A site that mixes exposed aromatic and aliphatic side chains with lysine and arginine poses a double problem: a binder has to cover nonpolar surface while accommodating the positive charges beside it. Here that site spans strands and a stretch of helix on a BlaI/MecI/CopY family transcriptional regulator from Oscillospiraceae, and the binder is a 119-residue nanobody. All structures and outcomes below are computed predictions, and none has been checked by experiment.

Target sequence: MKKTALTKSESEVMYLLWHTDRALSAAEMVALSPQKTWKDSYIHLMVNSLLKKGMITPAGFVKTLRNYARTFAPCMTEEEYAQLQLRDTTIQDPALVAPFLSAMIDTADDPASMIDELIAMLQKKREKLAAKKQT

Starting nanobody: QVKLQESGGGLVQPGGSLRLSCASSVPFVILYPVGWYRQAPGKQRELVAGIDRRGSAVYADSVKGRFTISRDDAKNTVFLQMNSLTTEDTAVYYCNADIRYRGGIDEYWGQGTQVTVSS

Predicted complex (target, then binder):
Amino acid sequence: MKKTALTKSESEVMYLLWHTDRALSAAEMVALSPQKTWKDSYIHLMVNSLLKKGMITPAGFVKTLRNYARTFAPCMTEEEYAQLQLRDTTIQDPALVAPFLSAMIDTADDPASMIDELIAMLQKKREKLAAKKQT
Amino acid sequence: QVKLQESGGGLVQPGGSLRLSCASSVPFVILYPVGWYRQAPGKQRELVAGIDRRGSAVYADSVKGRFTISRDDAKNTVFLQMNSLTTEDTAVYYCNADIRYRGGIDEYWGQGTQVTVSS
């Protein structure tokens, strides 16, 4: 990718796209972001920036009131992006992973729920790794 | 370098047919969707038909049932078959596609082809 760093506003758009089960138009991104930190008019600049960064791709068309609008989908999963971020940070040392996670849990609004979700995720990854070795 | 080239426009009588073609000048994967747009004098450019990577097509209400978008992925070419033309279809027709290049995605527009429906 030409540039992998996302602004706060771009990260908000990517989070929306990763957690929506379909491609979205620019207008839909605005409409589905009621708590956004950016002005509606900025959406077109952000879409263009995300396209140039290789984070999103045109996917299709969605019906609007008057016609159709282009829709956009992520080029990578949220997990794939997180992997790229980890490779670019100082926490690439496995020994630092546990202290980092502990700190995140300590600052979470609902630490018990966060712990339960992490356990479930780790179990799924262990299962995937066991299946990959058999094939 | 990268060019989208429309062809197939011209003068046709009401009720006639035309077939437009949009081809890429470079041998690389064209990213979908591909759209045909038109602009009549004094009006804004509007989508006429679009096709996504899976081959799913959409049409503006004004052309539905008369126009058909299709593709030939091996030749990097998208077609617009226009039947039962009326004077309301008179416009410059443009194709638009996104083309993956150097690890990014760039949007391209053709120069346009004039379609004139006149008796």
């Amino acid at each position: 990718m030409k540039k992998t760093a996302l602004t706060k506003s771009e990260s908000e758009v990517m989070y929306l796209l990763w957690h929506t089960d379909r491609a979205l138009s620019a207008a839909e991104m605005v409409a589905l972001s009621p708590q956004k930190t950016w002005k509606d008019s900025y959406i077109h600049l952000m879409v263009n920036s995300l396209l140039k960064k290789g984070m999103i791709t045109p996917a299709g068309f969605v019906k609007t009131l008057r016609n159709y609008a282009r829709t956009f989908a992520p080029c990578m999963t949220e997990e794939e992006y997180a992997q790229l971020q980890l490779r670019d940070t100082t926490i690439q040392d496995p020994a630092l992973v546990a202290p980092f996670l502990s700190a995140m849990i300590d600052t979470a609004d609902d630490p018990a729920s966060m712990i339960d979700e992490l356990i479930a995720m780790l179990q799924k990854k262990r299962e995937k790794l066991a299946a990959k070795k058999q094939t | 370098q990268v060019k989208l080239q429309e062809s197939g426009g011209g003068l046709v009588q009401p009720g006639g047919s035309l077939r437009l073609s949009c081809a890429s000048s470079v041998p690389f994967v064209i990213l979908y969707p591909v759209g045909w747009y038109r602009q009549a004098p004094g009006k804004q450019r509007e989508l006429v038909a679009g096709i996504d990577r899976r081959g799913s097509a959409v049409y503006a209400d004004s052309v539905k049932g008369r126009f058909t978008i299709s593709r030939d992925d091996a030749k990097n070419t998208v077609f617009l078959q226009m039947n039962s033309l009326t004077t309301e279809d008179t416009a410059v027709y443009y194709c638009n596609a996104d083309i993956r290049y150097r690890g990014g995605i760039d949007e391209y527009w053709g120069q346009g082809t004039q379609v004139t429906v006149s008796s």

Numbering runs sequentially along each chain, without an antibody scheme, and residues belong to the nanobody unless marked as the target's.

In the starting design, Pro33 in CDR1 lies against target Pro58, Ala59, Gly60 and Phe61. Framework Leu47 and CDR2 Val58 cover target Phe61 and Tyr68, and framework Asp61 pairs with target Lys63. In CDR3, Asp98 and Glu107 form salt bridges with target Arg70, while Ile105 rests on target Thr57. Each variant is built on the best design so far, called the reference, and compared with it.

## Variant 1: positions 50 and 98

Glycine 50 to glutamine in CDR2, with aspartate 98 to glutamate in CDR3, brings predicted affinity down. In the reference, Gly50 grazes target Phe61, and Asp98 sits against target Pro58 while pairing with target Arg70. The variant cannot be placed reliably, so its contacts are unknown. Both substitutions add bulk, and either might crowd the interface.

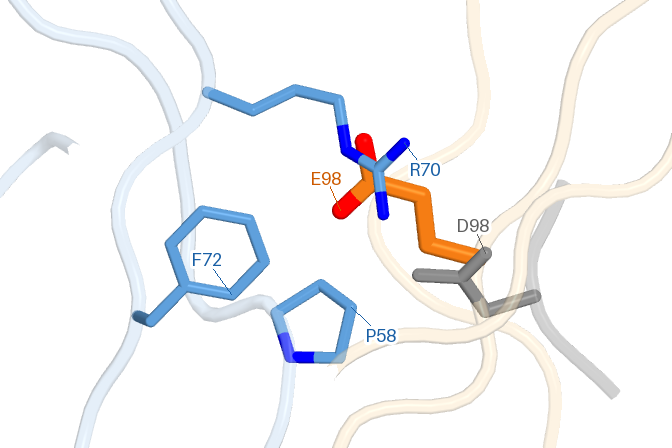
Aspartate 98 to glutamate, overlaid on the reference pose, with the old side chain gray, the new one orange, and target Pro58, Arg70 and Phe72 blue. Only one of the repeated predictions is pictured each time, with dashes for its possible hydrogen bonds; the description keeps to bonds found in a majority of the models.

## Variant 2: positions 33 and 105

For proline 33 to asparagine in CDR1 with isoleucine 105 to leucine in CDR3, the computed result is a loss of binding relative to the reference. Pro33 covers the target strand from Pro58 to Phe61, and Ile105 meets target Thr57, but no dependable pose emerges for their replacements. A polar amide may suit that strand poorly, although the leucine could also be responsible.

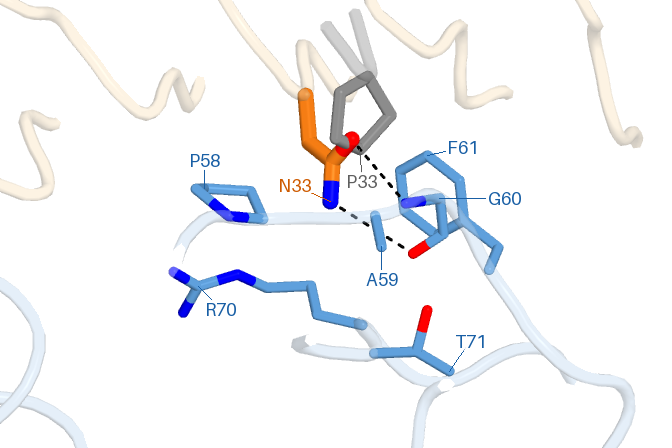
Proline 33 to asparagine beside target Pro58, Ala59, Gly60, Phe61 and Arg70.

## Variant 3: positions 33 and 104

Predicted affinity after proline 33 to threonine and glycine 104 to threonine stands far above that of the reference. Thr33 keeps contact with target Pro58, Gly60 and Phe61 but gives up target Ala59. In CDR3, Thr104 brushes target Lys52, where glycine has no lasting contact. Elsewhere, Tyr32 gains packing against target Pro58 and Glu107 against target Arg70, while Ile105 leaves target Thr57.

Replacing proline frees the backbone and replacing glycine restricts it, so the loops may settle into a better fit. Neither substitution can be credited alone, and both are carried forward.

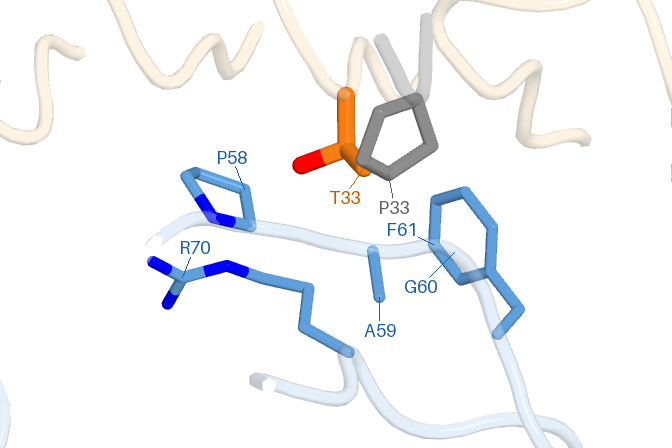
Proline 33 to threonine beside target Pro58, Ala59, Gly60, Phe61 and Arg70.

## Variant 4: position 58

With valine 58 to tyrosine applied in CDR2, binding is expected to be reduced. Both side chains lie against target Phe61 and Tyr68, so the contacts alone do not explain the loss. A compact, branched side chain may fit against these rings better than another ring does.

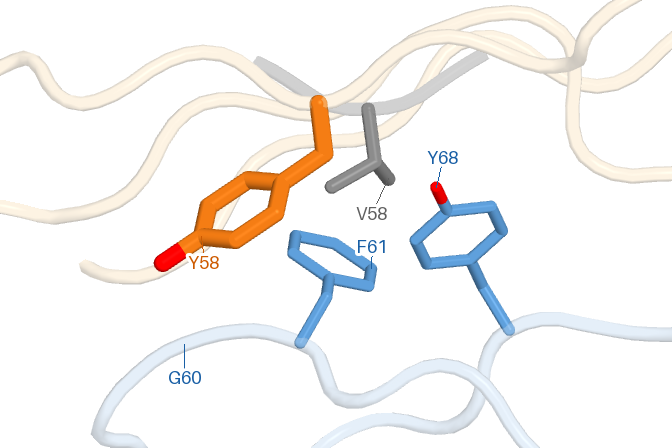
Valine 58 to tyrosine with target Gly60, Phe61 and Tyr68.

## Variant 5: positions 104 and 106

The modelled interaction after threonine 104 to aspartate and aspartate 106 to glutamine, both in CDR3, keeps about the strength of the reference. Position 104 still only skims target Lys52, and Gln106 loses the salt bridge that Asp106 makes with that lysine. Either the bridge is worth little or the relocated negative charge compensates. The reference is unchanged.

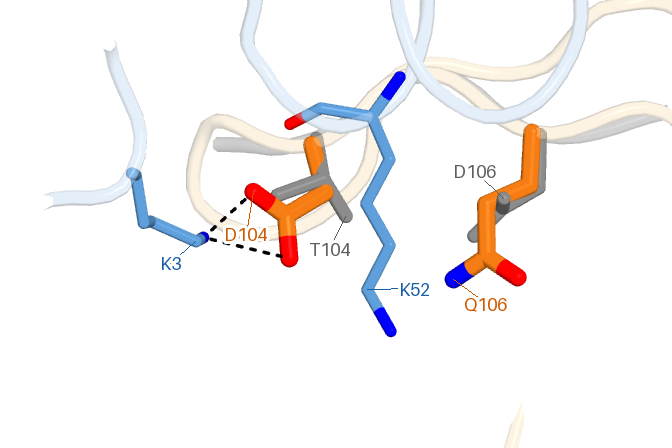
Threonine 104 to aspartate and aspartate 106 to glutamine, with target Lys3 and Lys52.

## Variant 6: positions 52 and 98

Aspartate 52 to glutamate in CDR2, with aspartate 98 to asparagine, sends predicted affinity sharply down. Asp52 lightly touches target Ala59, Gly60 and Phe61, and Asp98 pairs with target Arg70. The variant has no trustworthy pose. Asparagine keeps the size of aspartate but lacks the charge for a salt bridge, a plausible cause, though the longer Glu52 may contribute.

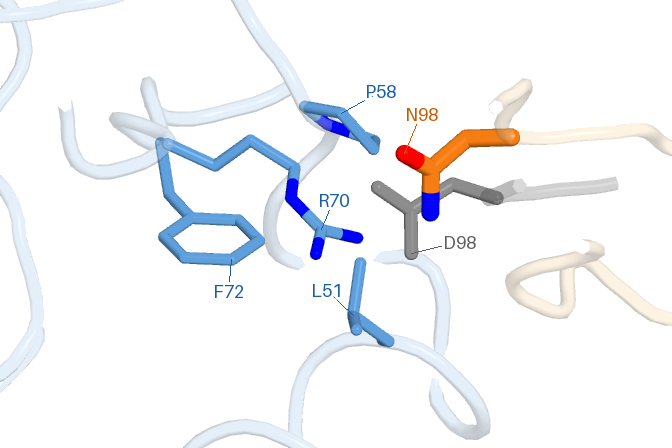
Aspartate 98 to asparagine among target Leu51, Pro58, Arg70 and Phe72.

## Variant 7: positions 33 and 58

For threonine 33 to alanine with valine 58 to tryptophan, the predicted result is a large loss of binding. Both original residues contact target Phe61, and the variant's placement is uncertain. Alanine may leave the target strand poorly covered, tryptophan may be too large beside the target's rings, or both.

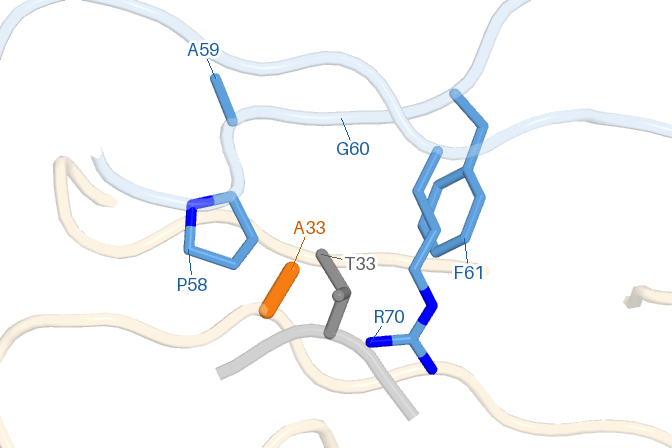
Threonine 33 to alanine beside target Pro58, Ala59, Gly60, Phe61 and Arg70.

## Variant 8: position 51

Computed affinity after isoleucine 51 to phenylalanine in CDR2 stands far below that of the reference. Either residue makes only glancing contact with target Phe61. Nearby, Tyr32 gains contact with target Thr57, Arg53 gains packing and a backbone-to-backbone hydrogen bond with target Ala59, and Thr33 loses target Gly60. Position 51 usually faces the nanobody core, so a larger ring may displace the loops. The added contacts do not translate into better predicted binding.

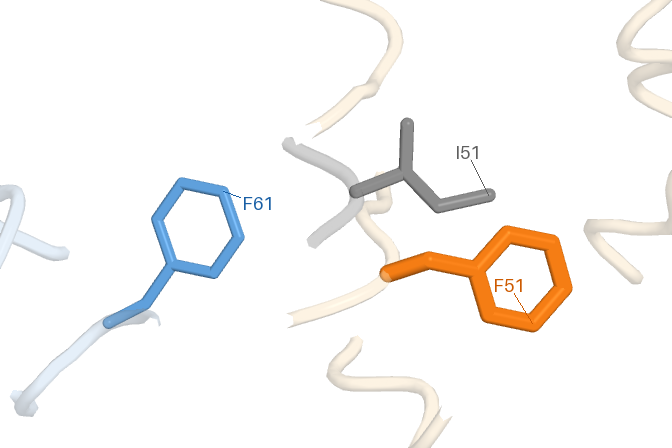
Isoleucine 51 to phenylalanine with target Phe61.

## Variant 9: positions 58 and 98

With valine 58 to alanine and aspartate 98 to asparagine applied, binding is expected to be greatly reduced. No reliable complex is obtained. Alanine offers less surface than valine to target Phe61 and Tyr68, and asparagine removes a charge facing target Arg70, so either part of the interface could suffer.

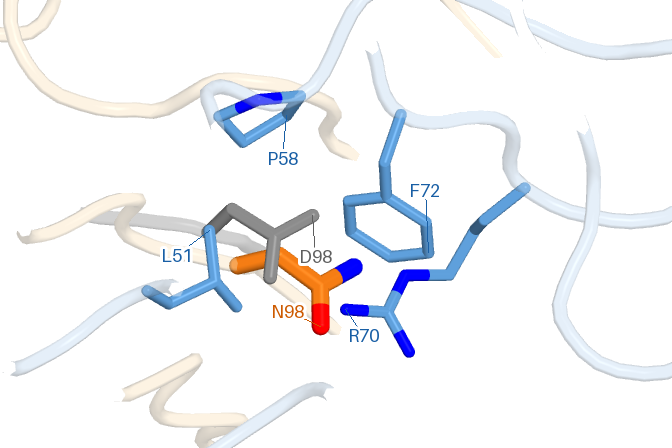
Aspartate 98 to asparagine, overlaid on the reference pose, with target Leu51, Pro58, Arg70 and Phe72.

## Variant 10: positions 98 and 103

The modelled interaction after aspartate 98 to serine and glycine 103 to lysine, both in CDR3, loses much strength against the reference. Gly103 has no stable target contact, and the variant's own contacts cannot be assigned. Serine cannot replace the salt bridge to target Arg70, and an added lysine may be unwelcome near a basic surface.

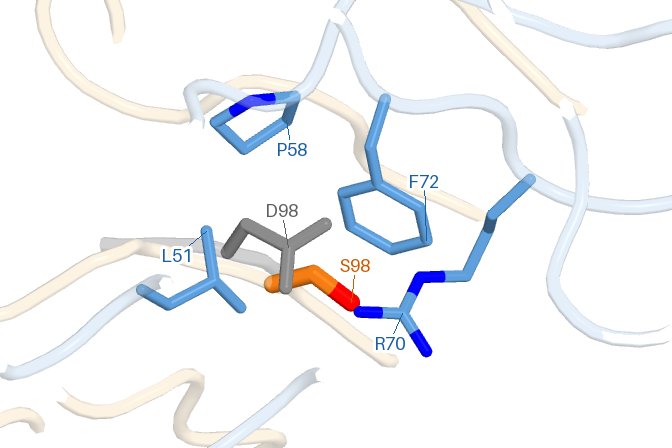
Aspartate 98 to serine, overlaid on the reference pose, with target Leu51, Pro58, Arg70 and Phe72.

## Variant 11: positions 105 and 106

Isoleucine 105 to leucine, with aspartate 106 to glycine, leaves predicted affinity about flat. In the current reference, Ile105 nestles against target Leu51 and Pro58, and leucine does the same. Gly106 gives up the salt bridge to target Lys52, again suggesting that this pair is dispensable. Neither substitution is kept.

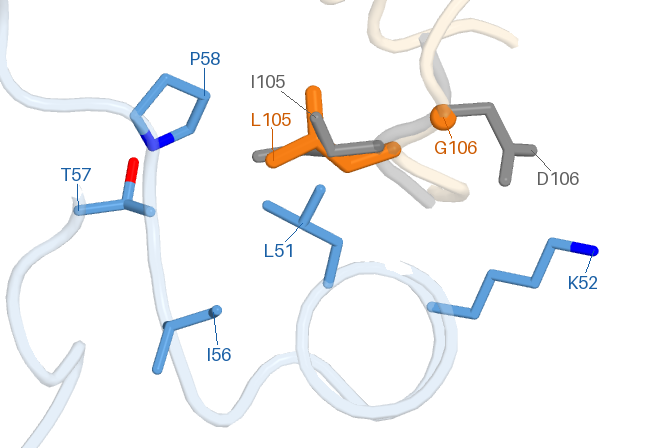
Isoleucine 105 to leucine and aspartate 106 to glycine, with target Leu51, Lys52, Thr57 and Pro58.

## Variant 12: positions 33 and 103

For threonine 33 to valine with glycine 103 to leucine, the computed result is a loss of binding. Val33 retains target Pro58 and Phe61 but trades target Gly60 for Ala59. Leu103 finds no lasting partner, and Ile105 loses target Leu51. Valine resembles threonine in shape, so the missing hydroxyl may matter, but Leu103 could equally be disturbing CDR3.

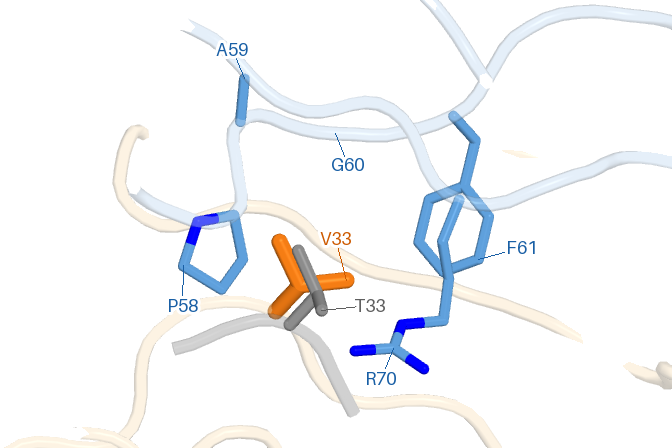
Threonine 33 to valine beside target Pro58, Ala59, Gly60, Phe61 and Arg70.

## Variant 13: positions 32 and 106

Predicted affinity after tyrosine 32 to arginine in CDR1 and aspartate 106 to glycine stands far below that of the reference. Tyr32 rests on target Pro58 and Asp106 pairs with target Lys52, whereas the variant yields no convincing pose. Since Gly106 is tolerated in variant 11, suspicion falls on Arg32, which replaces a ring suited to proline packing with a positive charge. Its effect is not isolated, however.

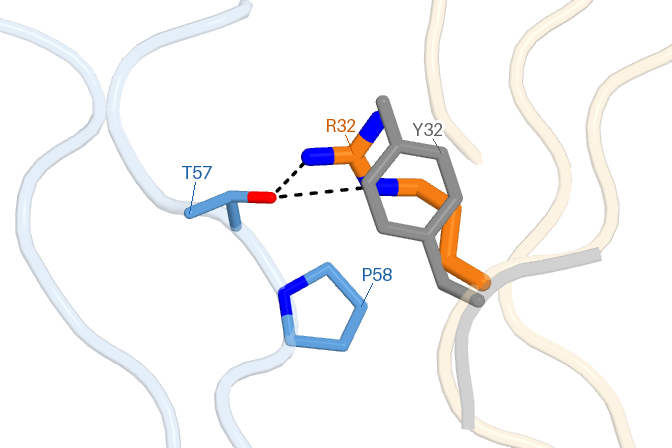
Tyrosine 32 to arginine with target Thr57 and Pro58.

## Variant 14: position 28

With phenylalanine 28 to aspartate applied in CDR1, binding is expected to be enhanced. Neither residue touches the target consistently, so direct contacts offer no explanation. Longer-range attraction to the basic site or a change in loop shape is possible. Asp28 joins the reference.

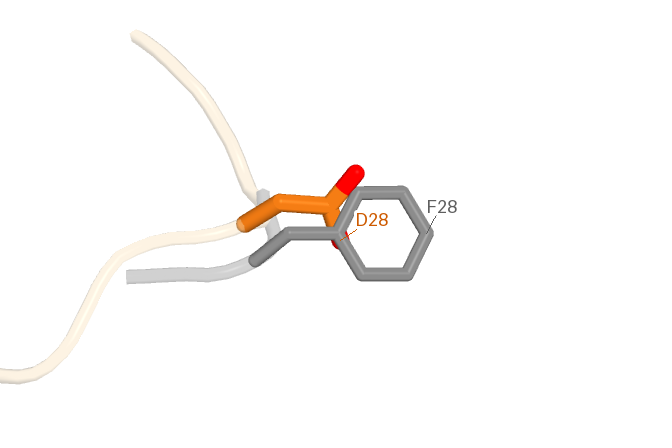
Phenylalanine 28 to aspartate, with no target residue near enough to show.

## Variant 15: positions 100 and 106

The modelled interaction after arginine 100 to glutamate and aspartate 106 to asparagine, both in CDR3, gains strength over the reference. Position 100 has no persistent target contact before or after. Asn106 stays against target Lys52, as Asp106 does, but without the salt bridge. Together the substitutions make the nanobody more negative, which may suit this site, though the contacts do not account for the gain. Both are carried forward.

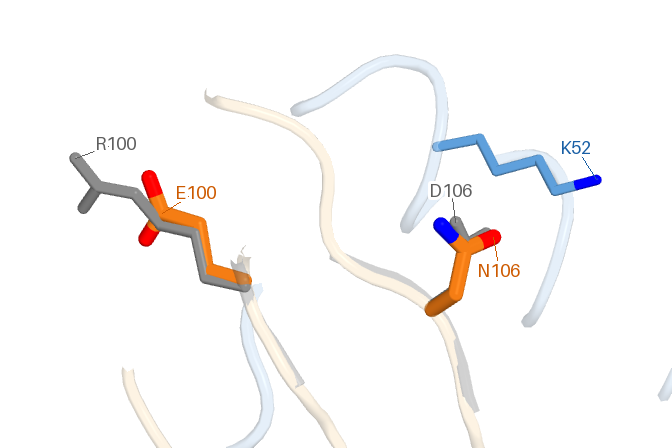
Arginine 100 to glutamate and aspartate 106 to asparagine, with target Lys52.

## Variant 16: position 34

Valine 34 to proline in CDR1 brings predicted affinity down. Both residues scarcely reach target Phe61. Asp61 gains a salt bridge with target Lys63, but packing is lost between Thr104 and target Lys52 and between Glu107 and target Arg70. Proline removes a backbone hydrogen-bond donor and may distort the base of the loop, shifting the interface. Val34 stays.

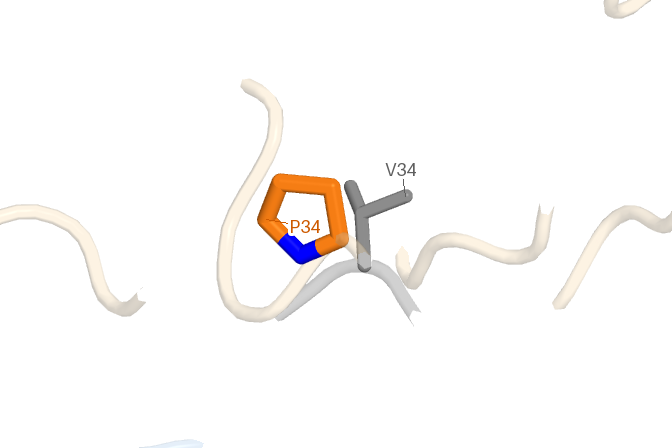
Valine 34 to proline, with no target residue near enough to show.

## The resulting design

The best design is variant 15, predicted to bind far better than the start. It carries Asp28, Thr33, Glu100, Thr104 and Asn106, and its interface is modelled with moderate confidence.

Final nanobody: QVKLQESGGGLVQPGGSLRLSCASSVPDVILYTVGWYRQAPGKQRELVAGIDRRGSAVYADSVKGRFTISRDDAKNTVFLQMNSLTTEDTAVYYCNADIEYRGTINEYWGQGTQVTVSS

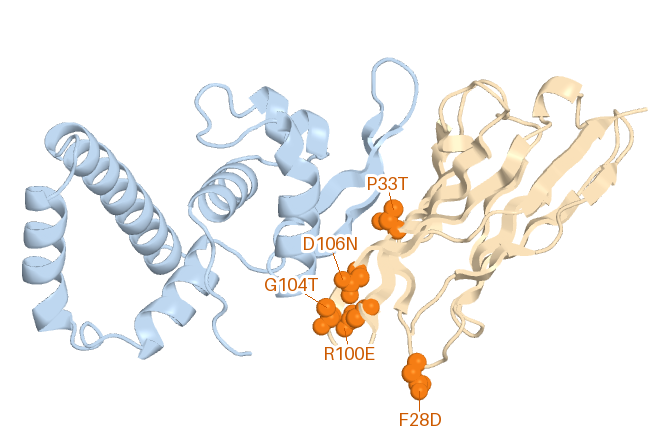
The final complex, with the target pale blue, the nanobody pale orange, and side chains that differ from the start as orange spheres.

## What the target wants

The predictions favor compact nonpolar side chains over target Phe61 and Tyr68. Val58 and Leu47 supply them, and Leu47 also makes a backbone hydrogen bond to target Asn67. Threonine is the favored residue at 33 beside target Phe61, although it is never tested alone. Around target Pro58, they favor aromatic Tyr32 and an aliphatic residue at 105, which also covers target Leu51.

Asp98 and Glu107 provide the charge pairing with target Arg70. Every variant that replaces Asp98 fares worse, though each carries a second substitution. Target Lys52 appears less demanding, with neutral Thr104 and Asn106 sufficient, and extra negative charge outside the contact surface may help.

The predictions argue against aromatic bulk at 51 or 58 and proline at 34. On the weaker evidence of paired substitutions, they also discourage changing the length or charge of Asp98, shrinking 33 or 58 to alanine, and adding positive charge at 32 or 103.